Client: What surface of the target does this binder cover?

Consultant: The target is a DUF721 domain-containing protein from Nevskiaceae, possibly just one domain of it. The binder, a nanobody, covers a largely hydrophobic helical surface edged with charged residues, plus some neighboring strand and loop.

Client: These are the sequences, each numbered sequentially, with no antibody numbering scheme.

Target: MNPQKFDGKPIGDWLRQQPSELRGLLDRARLLADINRALPSWSAEPWVALIRVANVRGETLVIHARTAAALVPLRYRSTALLAWLNQRFCLGCTKTEAKVKPEPAR

Starting binder: QVQLVESGGGLVQAGGSLRLSCVVSGSISGIYVMGWYRQAPGKQRELVAAISSDGETLYVDSVKGRFTISKDNAKKTVYLQMNSLKPEDTADYFCNLFNFGNSIYAVWGQGTQVTVSS

Backbone model:
């Protein structure tokens, strides 16, 4: 169980007012947003700005890179990234998948 | 800023099909949840279906097996395919967006009417 909750005023109030059926999807979206907001705290290297965590699927961390140039450093650093995110967000991920998806950075 | 425009509503006989579209204008983040809600006369607005940016979907029990939510990222459009329509599905259908970017906010569309005749 993840003890962390999505917190944010005023968005926290909005999220609590939504139908309970949506809670799972909204909590997951907030978690992904928080993970991506935390990436610069893990590393200031320029290539980190070119990636985002798009999903946590089971034990797999799904990462999208804006360009292929980020895939090489990501491959070399992926074990460290997993360890850091697992500890910070209580994820339990054991592997990464990376794809090039050219989208605007967040 | 971000606006949602629904289309595809209309009059259809019971057992028929309609596809609703919700076009997003403006910039959205790569992390969002979009959904369809409906409101019948004299009733409160209720969730119908939702889809997240990572592709996870949710349906309320009354529409499972009949409705399918999907998205087309290139067109910035979310669809609701409604099959096997019943008179009970008659309602105003609204699109909604929760955007989880630099600013976190929610937006509603203006709605599109679906009328299912027996």

How far can I trust the answers?

Consultant: Every structure and outcome here is computed, and none is confirmed by experiment.

Client: I'd welcome your opinion on whether S52A, in CDR2, pushes the binder's affinity up or down.

Consultant: Neither direction, the predictions suggest. Serine only grazes the target's L25, and alanine does the same, so the hydroxyl seems to contribute little. The starting design remains the current lead.

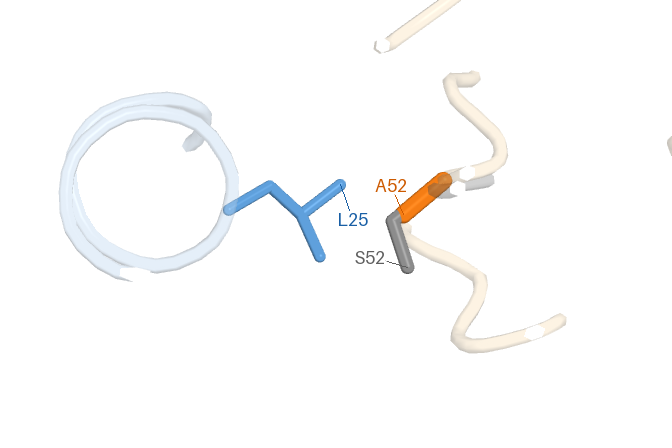
Close-up of S52A near the target's L25, with the old side chain gray, the new one orange and target residues blue. Here and below, any dashes link polar atoms that lie close in one sampled model; some don't hold up in repeat predictions, and the text doesn't count them.

Client: Rate G30P, in CDR1, as positive, negative or null for affinity.

Consultant: Positive, by prediction. Glycine just brushes the target's R52 and R106, whereas proline rests against R52. Its ring probably supplies nonpolar surface for the long arginine side chain to lie on. This design becomes the current lead.

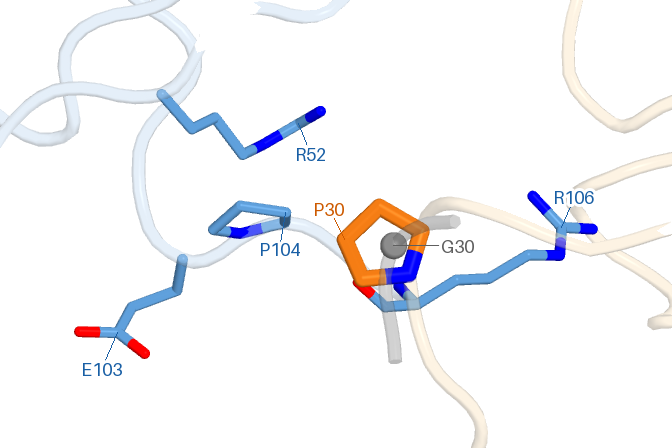
Close-up of G30P with the target's R52, E103, P104 and R106.

Client: Does the S103T variant, changed in CDR3, bind more tightly than the current lead?

Consultant: No, predicted binding is essentially unchanged. Neither serine nor threonine keeps a steady contact with the target here, so the extra methyl group has little to act on. The current lead stays.

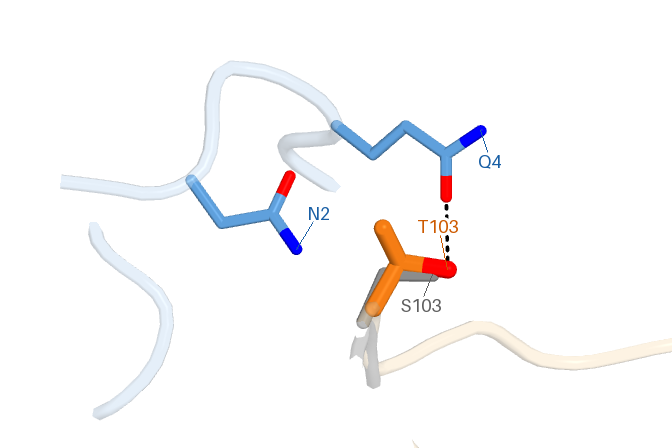
Close-up of S103T with the target's N2 and Q4.

Client: Is it a worse binder after L58V/S103T, which pairs that mutation with one in CDR2?

Consultant: No, it is predicted to bind better. The binder's L58 lies against the target's E21, L22 and L25, while the shorter valine keeps only L25. T103 still has no steady partner. Since S103T alone makes no clear difference, L58V is the likelier cause, though the contacts don't explain the gain. Both mutations enter the current lead.

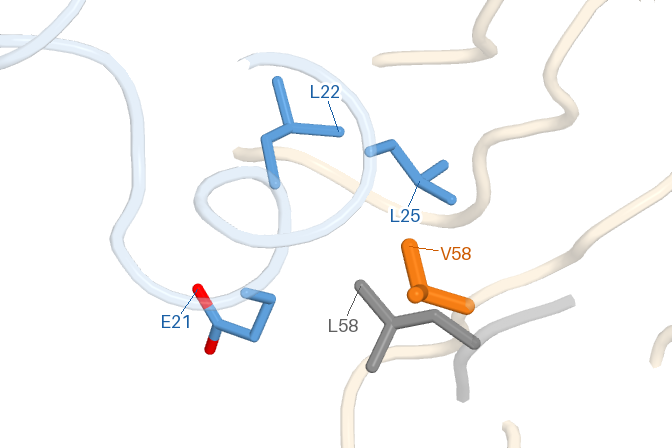
Close-up of L58V with the target's E21, L22 and L25.

Client: Does the F100L variant, in CDR3, bind the target less well than the current lead?

Consultant: Yes, far less well in the predictions. The binder's F100 nestles among the target's L15, L26, A29, R30 and A33, and leucine reaches only A29. Although the binder's S52 settles against L25, its L47, F98 and A106 lose their respective contacts with the target's L22, Q18 and W14. The broad ring appears to anchor the wider interface, and we keep it.

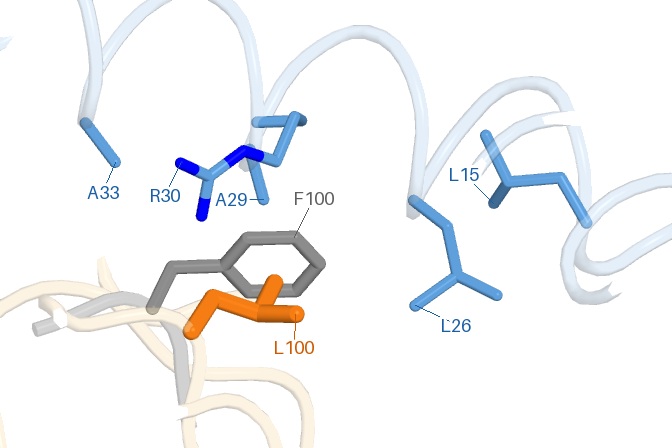
Close-up of F100L with the target's L15, L26, A29, R30 and A33.

Client: Which way does F100I push affinity, up or down?

Consultant: Down, as modelled. Isoleucine also holds only the target's A29, and the same contacts disappear elsewhere. New ones, including the binder's F98 with the target's F6 and the binder's I104 with the target's Q4, don't compensate. Hydrophobicity alone seems insufficient, since neither aliphatic side chain spans the site as phenylalanine does. The current lead stands.

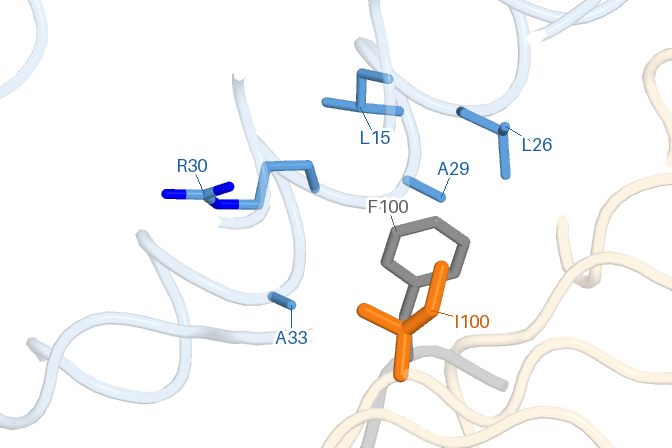
Close-up of F100I with the target's L15, L26, A29, R30 and A33.

Client: How would you rate F98P/A106S, both in CDR3: positive, negative or null?

Consultant: Negative, the predictions say. The binder's F98 contacts the target's W14, L15, Q18 and L26, but proline retains only W14. The binder's A106 sits against that same tryptophan, while serine merely skims it and the target's P3 and D7. The backbone hydrogen bond from the binder's G101 to the target's R37 also goes. Lost nonpolar contact is a plausible cause, but I can't divide the blame between the mutations. Neither is kept.

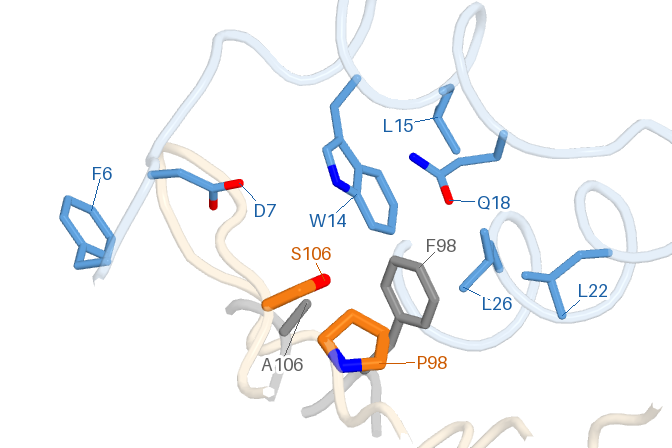
Close-up of F98P/A106S with the target's F6, D7, W14, L15, Q18, L22 and L26.

Client: With S29E/I104L, in CDR1 and CDR3, is binding tighter than in the current lead?

Consultant: No, it is expected to be essentially unchanged. The binder's S29 has no steady contact, and glutamate there comes near the like charge of the target's E103. The binder's I104 touches the target's I11, whereas leucine, in a shifted pose, meets Q4, K5 and F6 and forms a backbone-to-backbone hydrogen bond with D7. The binder's F98 and F100 also reach F6, but the hydrogen bond to the target's R37 is among the losses. These changes may cancel, and the current lead is unchanged.

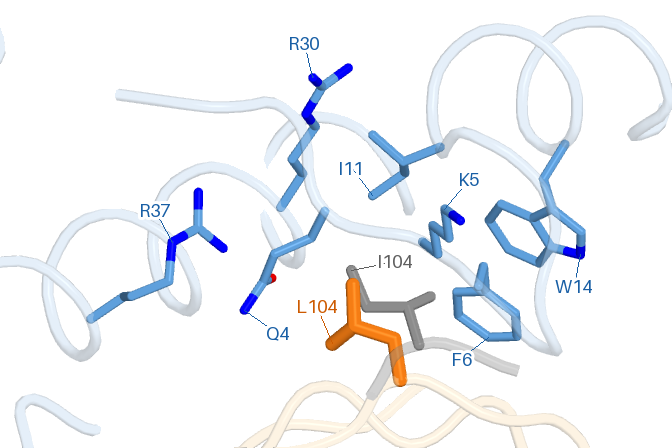
Close-up of I104L with the target's Q4, K5, F6, I11, W14, R30 and R37.

Client: Is the binder worse after F98V?

Consultant: No, its predicted binding is about the same. Valine gives up the target's Q18 but keeps W14, L15 and L26. The binder's framework residue Y37 now touches W14 and hydrogen-bonds to Q18, perhaps offsetting the contacts lost by the binder's I104 and A106. A smaller hydrophobic residue can apparently serve here, though the current lead retains F98.

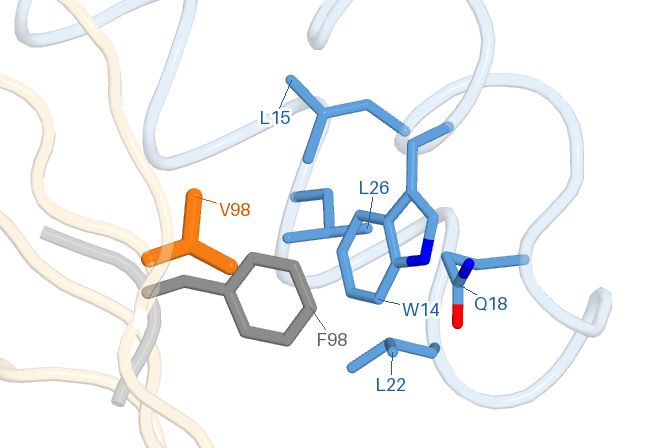
Close-up of F98V with the target's W14, L15, Q18, L22 and L26.

Client: Does the G101Q variant, in CDR3, bind less well?

Consultant: Yes, less well by prediction. The backbone hydrogen bond to the target's R37 survives, but the glutamine side chain finds no partner. The binder's I104 gains the target's R30 and its V58 gains E21, while its F98 and A106 lose Q18 and W14. Glycine may allow a loop shape that glutamine disfavors, so G101 stays.

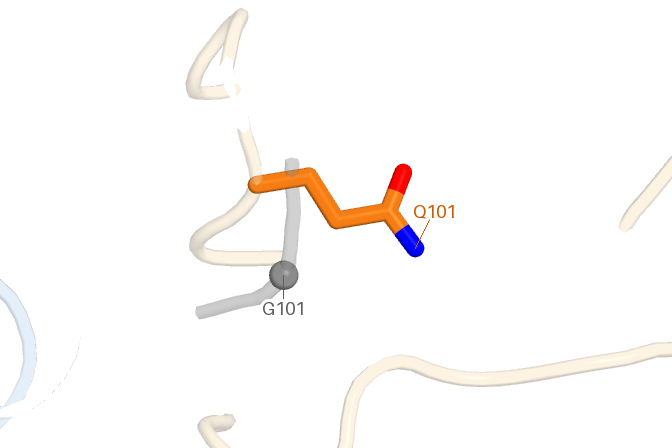
Close-up of G101Q, with no target residue near enough to be drawn.

Client: What is your opinion of A50V, in CDR2: affinity up or down?

Consultant: Down, in the computed comparison. Alanine lightly touches the target's L22 and L25, and valine presses on L22. The neighbors rearrange: the binder's S52 and E56 meet L25, while its V58 moves from L25 to E21. I infer that the branched side chain crowds a snug spot. The current lead keeps alanine.

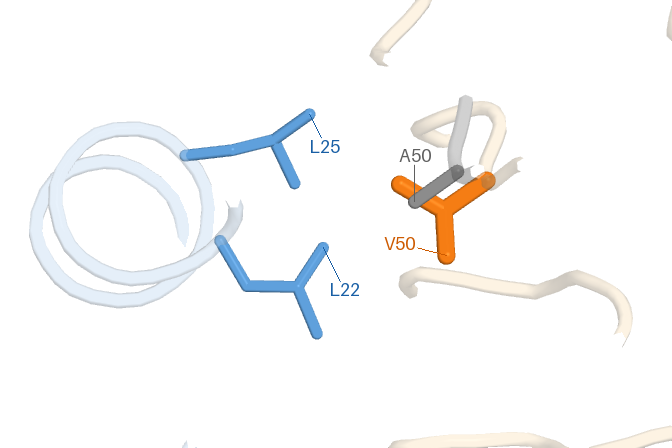
Close-up of A50V with the target's L22 and L25.

Client: Rate S29Y, in CDR1, for affinity.

Consultant: Negative, most likely, going by the predictions. Serine makes no lasting contact, and tyrosine only grazes the target's N36, R52, A105 and R106. The ring finds no firm seat, but the contacts don't say why it does harm. It is not carried forward.

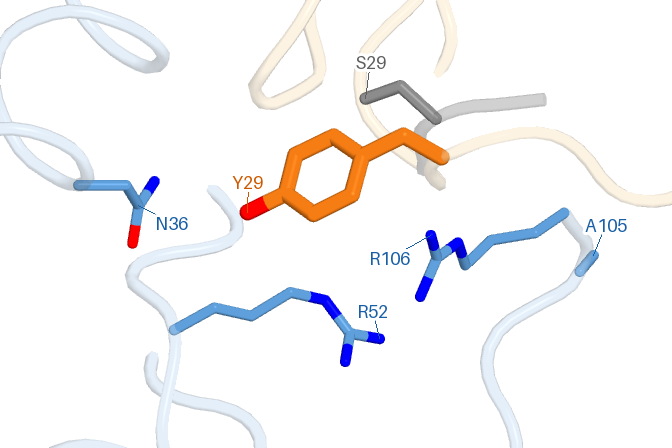
Close-up of S29Y with the target's N36, R52, A105 and R106.

Client: Does P30L bind more tightly than the current lead?

Consultant: No, modelled binding is essentially unchanged. Leucine keeps proline's contact with the target's R52 and adds A54. Since both do about equally well, the advantage over glycine probably comes from nonpolar contact with R52 more than from proline's particular rigidity. P30 remains.

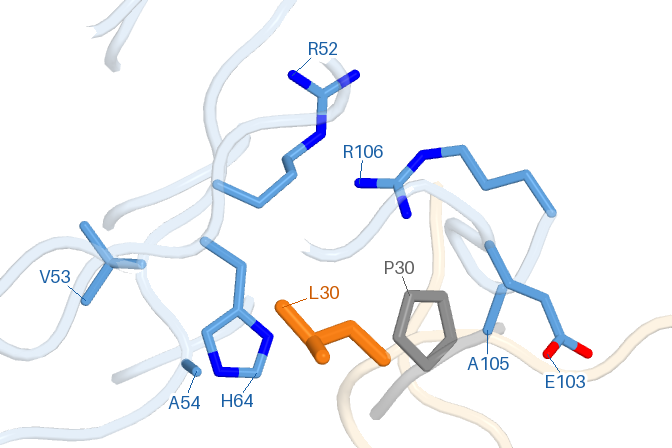
Close-up of P30L with the target's R52, V53, A54, H64, E103, A105 and R106.

Client: Is it a worse binder after I28T/I104S, in CDR1 and CDR3?

Consultant: No, it is predicted to bind about the same. The binder's position 28 has no steady target contact with either residue. At 104, serine trades the target's I11 for F6 and a backbone-to-backbone hydrogen bond with D7, and the pose shifts. The binder's F98 and F100 reach F6, while contacts with the target's Q18 and W14 are lost. This resembles the design containing I104L, suggesting an alternative arrangement that needs no large side chain at 104. The current lead holds.

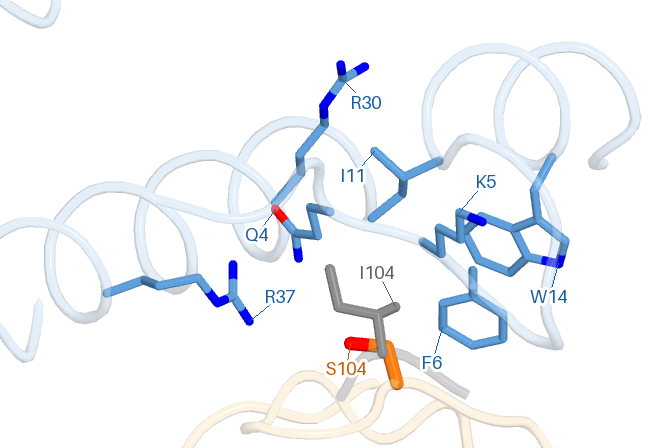
Close-up of I104S with the target's Q4, K5, F6, I11, W14, R30 and R37.

Client: Does the F98Q variant bind the target less well?

Consultant: Yes, less well according to the predictions. Glutamine keeps the target's W14 but lets go of L15, Q18 and L26, and the binder's A106 loses W14. Valine holds both leucines without penalty, whereas this design and the proline-containing one lose them and fare worse. That points to a need for hydrophobic contact with the leucines. F98 stays.

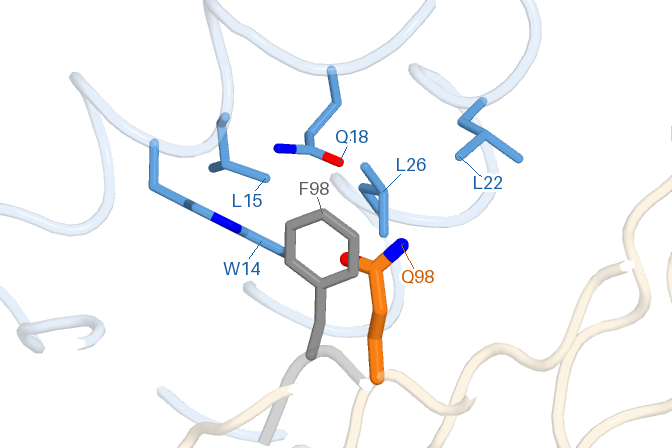
Close-up of F98Q with the target's W14, L15, Q18, L22 and L26.

Client: And A50D, does it push affinity up or down?

Consultant: Far down, by prediction. Alanine sits lightly beside the target's L22 and L25, but the aspartate variant has no reliably modelled placement, so I can't describe its contacts. Burying a charge beside leucines would be costly, and together with valine's result this suggests a site suited to something small and nonpolar. We keep the current lead.

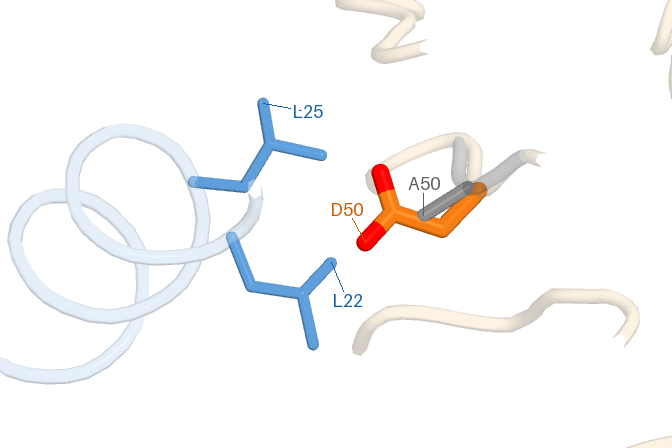
Close-up of A50D, laid onto the earlier design's pose, with the target's L22 and L25.

Client: Is S53D, in CDR2, positive, negative or null?

Consultant: Positive, as computed. Serine has no steady contact, while aspartate forms a salt bridge with the target's R28. The binder's D54 also comes to lie against R28, its E56 against L25, and its W108 against the target's P3. Another acidic partner plausibly suits that arginine. This design becomes the current lead.

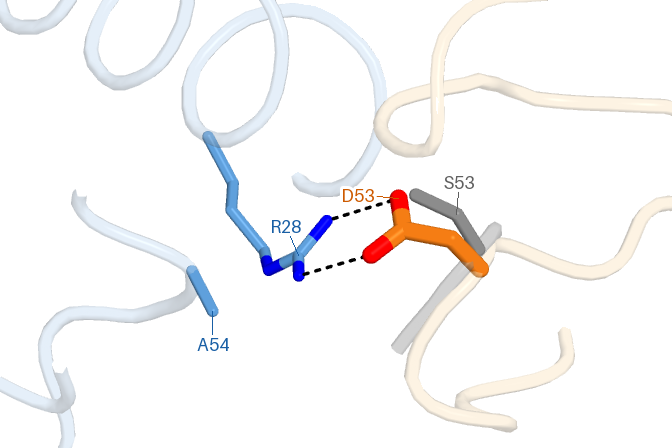
Close-up of S53D with the target's R28 and A54.

Client: Which design is best overall?

Consultant: That one, carrying G30P/S53D/L58V/S103T. It is predicted to bind far better than the starting design, with a confidently modelled interface.

Final binder: QVQLVESGGGLVQAGGSLRLSCVVSGSISPIYVMGWYRQAPGKQRELVAAISDDGETVYVDSVKGRFTISKDNAKKTVYLQMNSLKPEDTADYFCNLFNFGNTIYAVWGQGTQVTVSS

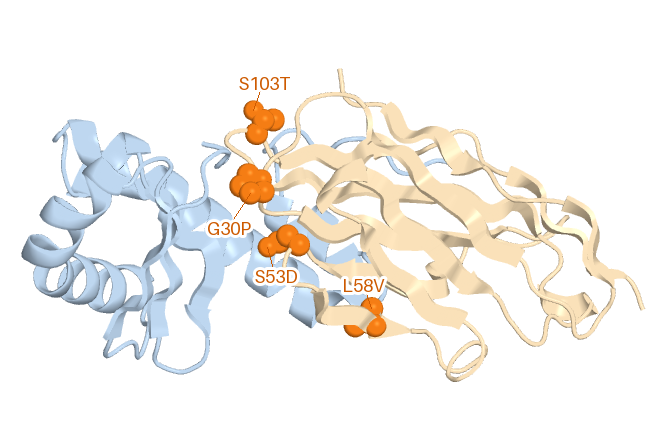
The whole final complex, with the target pale blue, the binder pale orange and the side chains that differ from the start as orange spheres.

Client: So what does this target want from a binder?

Consultant: The predictions favor a hydrophobic center with polar partners at its edge. The binder's position 100 needs phenylalanine's breadth among the target's L15, L26, A29, R30 and A33. Position 98 needs a hydrophobic side chain, phenylalanine or valine, near the target's W14 and L26. The binder's I31 and V33 also cover the helical surface, though no mutation tests them.

Around that center, they favor proline or leucine at binder position 30 against the target's R52, aspartates at 53 and 54 facing the target's R28, and probably valine at 58 beside the target's L25. Alanine suits binder position 50, and glycine suits 101, whose backbone bonds to the target's R37. Binder positions 52, 103 and 104 appear more forgiving.

They disfavor replacing the binder's F100 with leucine or isoleucine, putting glutamine at 98 or 101, placing tyrosine at 29, and adding bulk or, above all, negative charge at 50.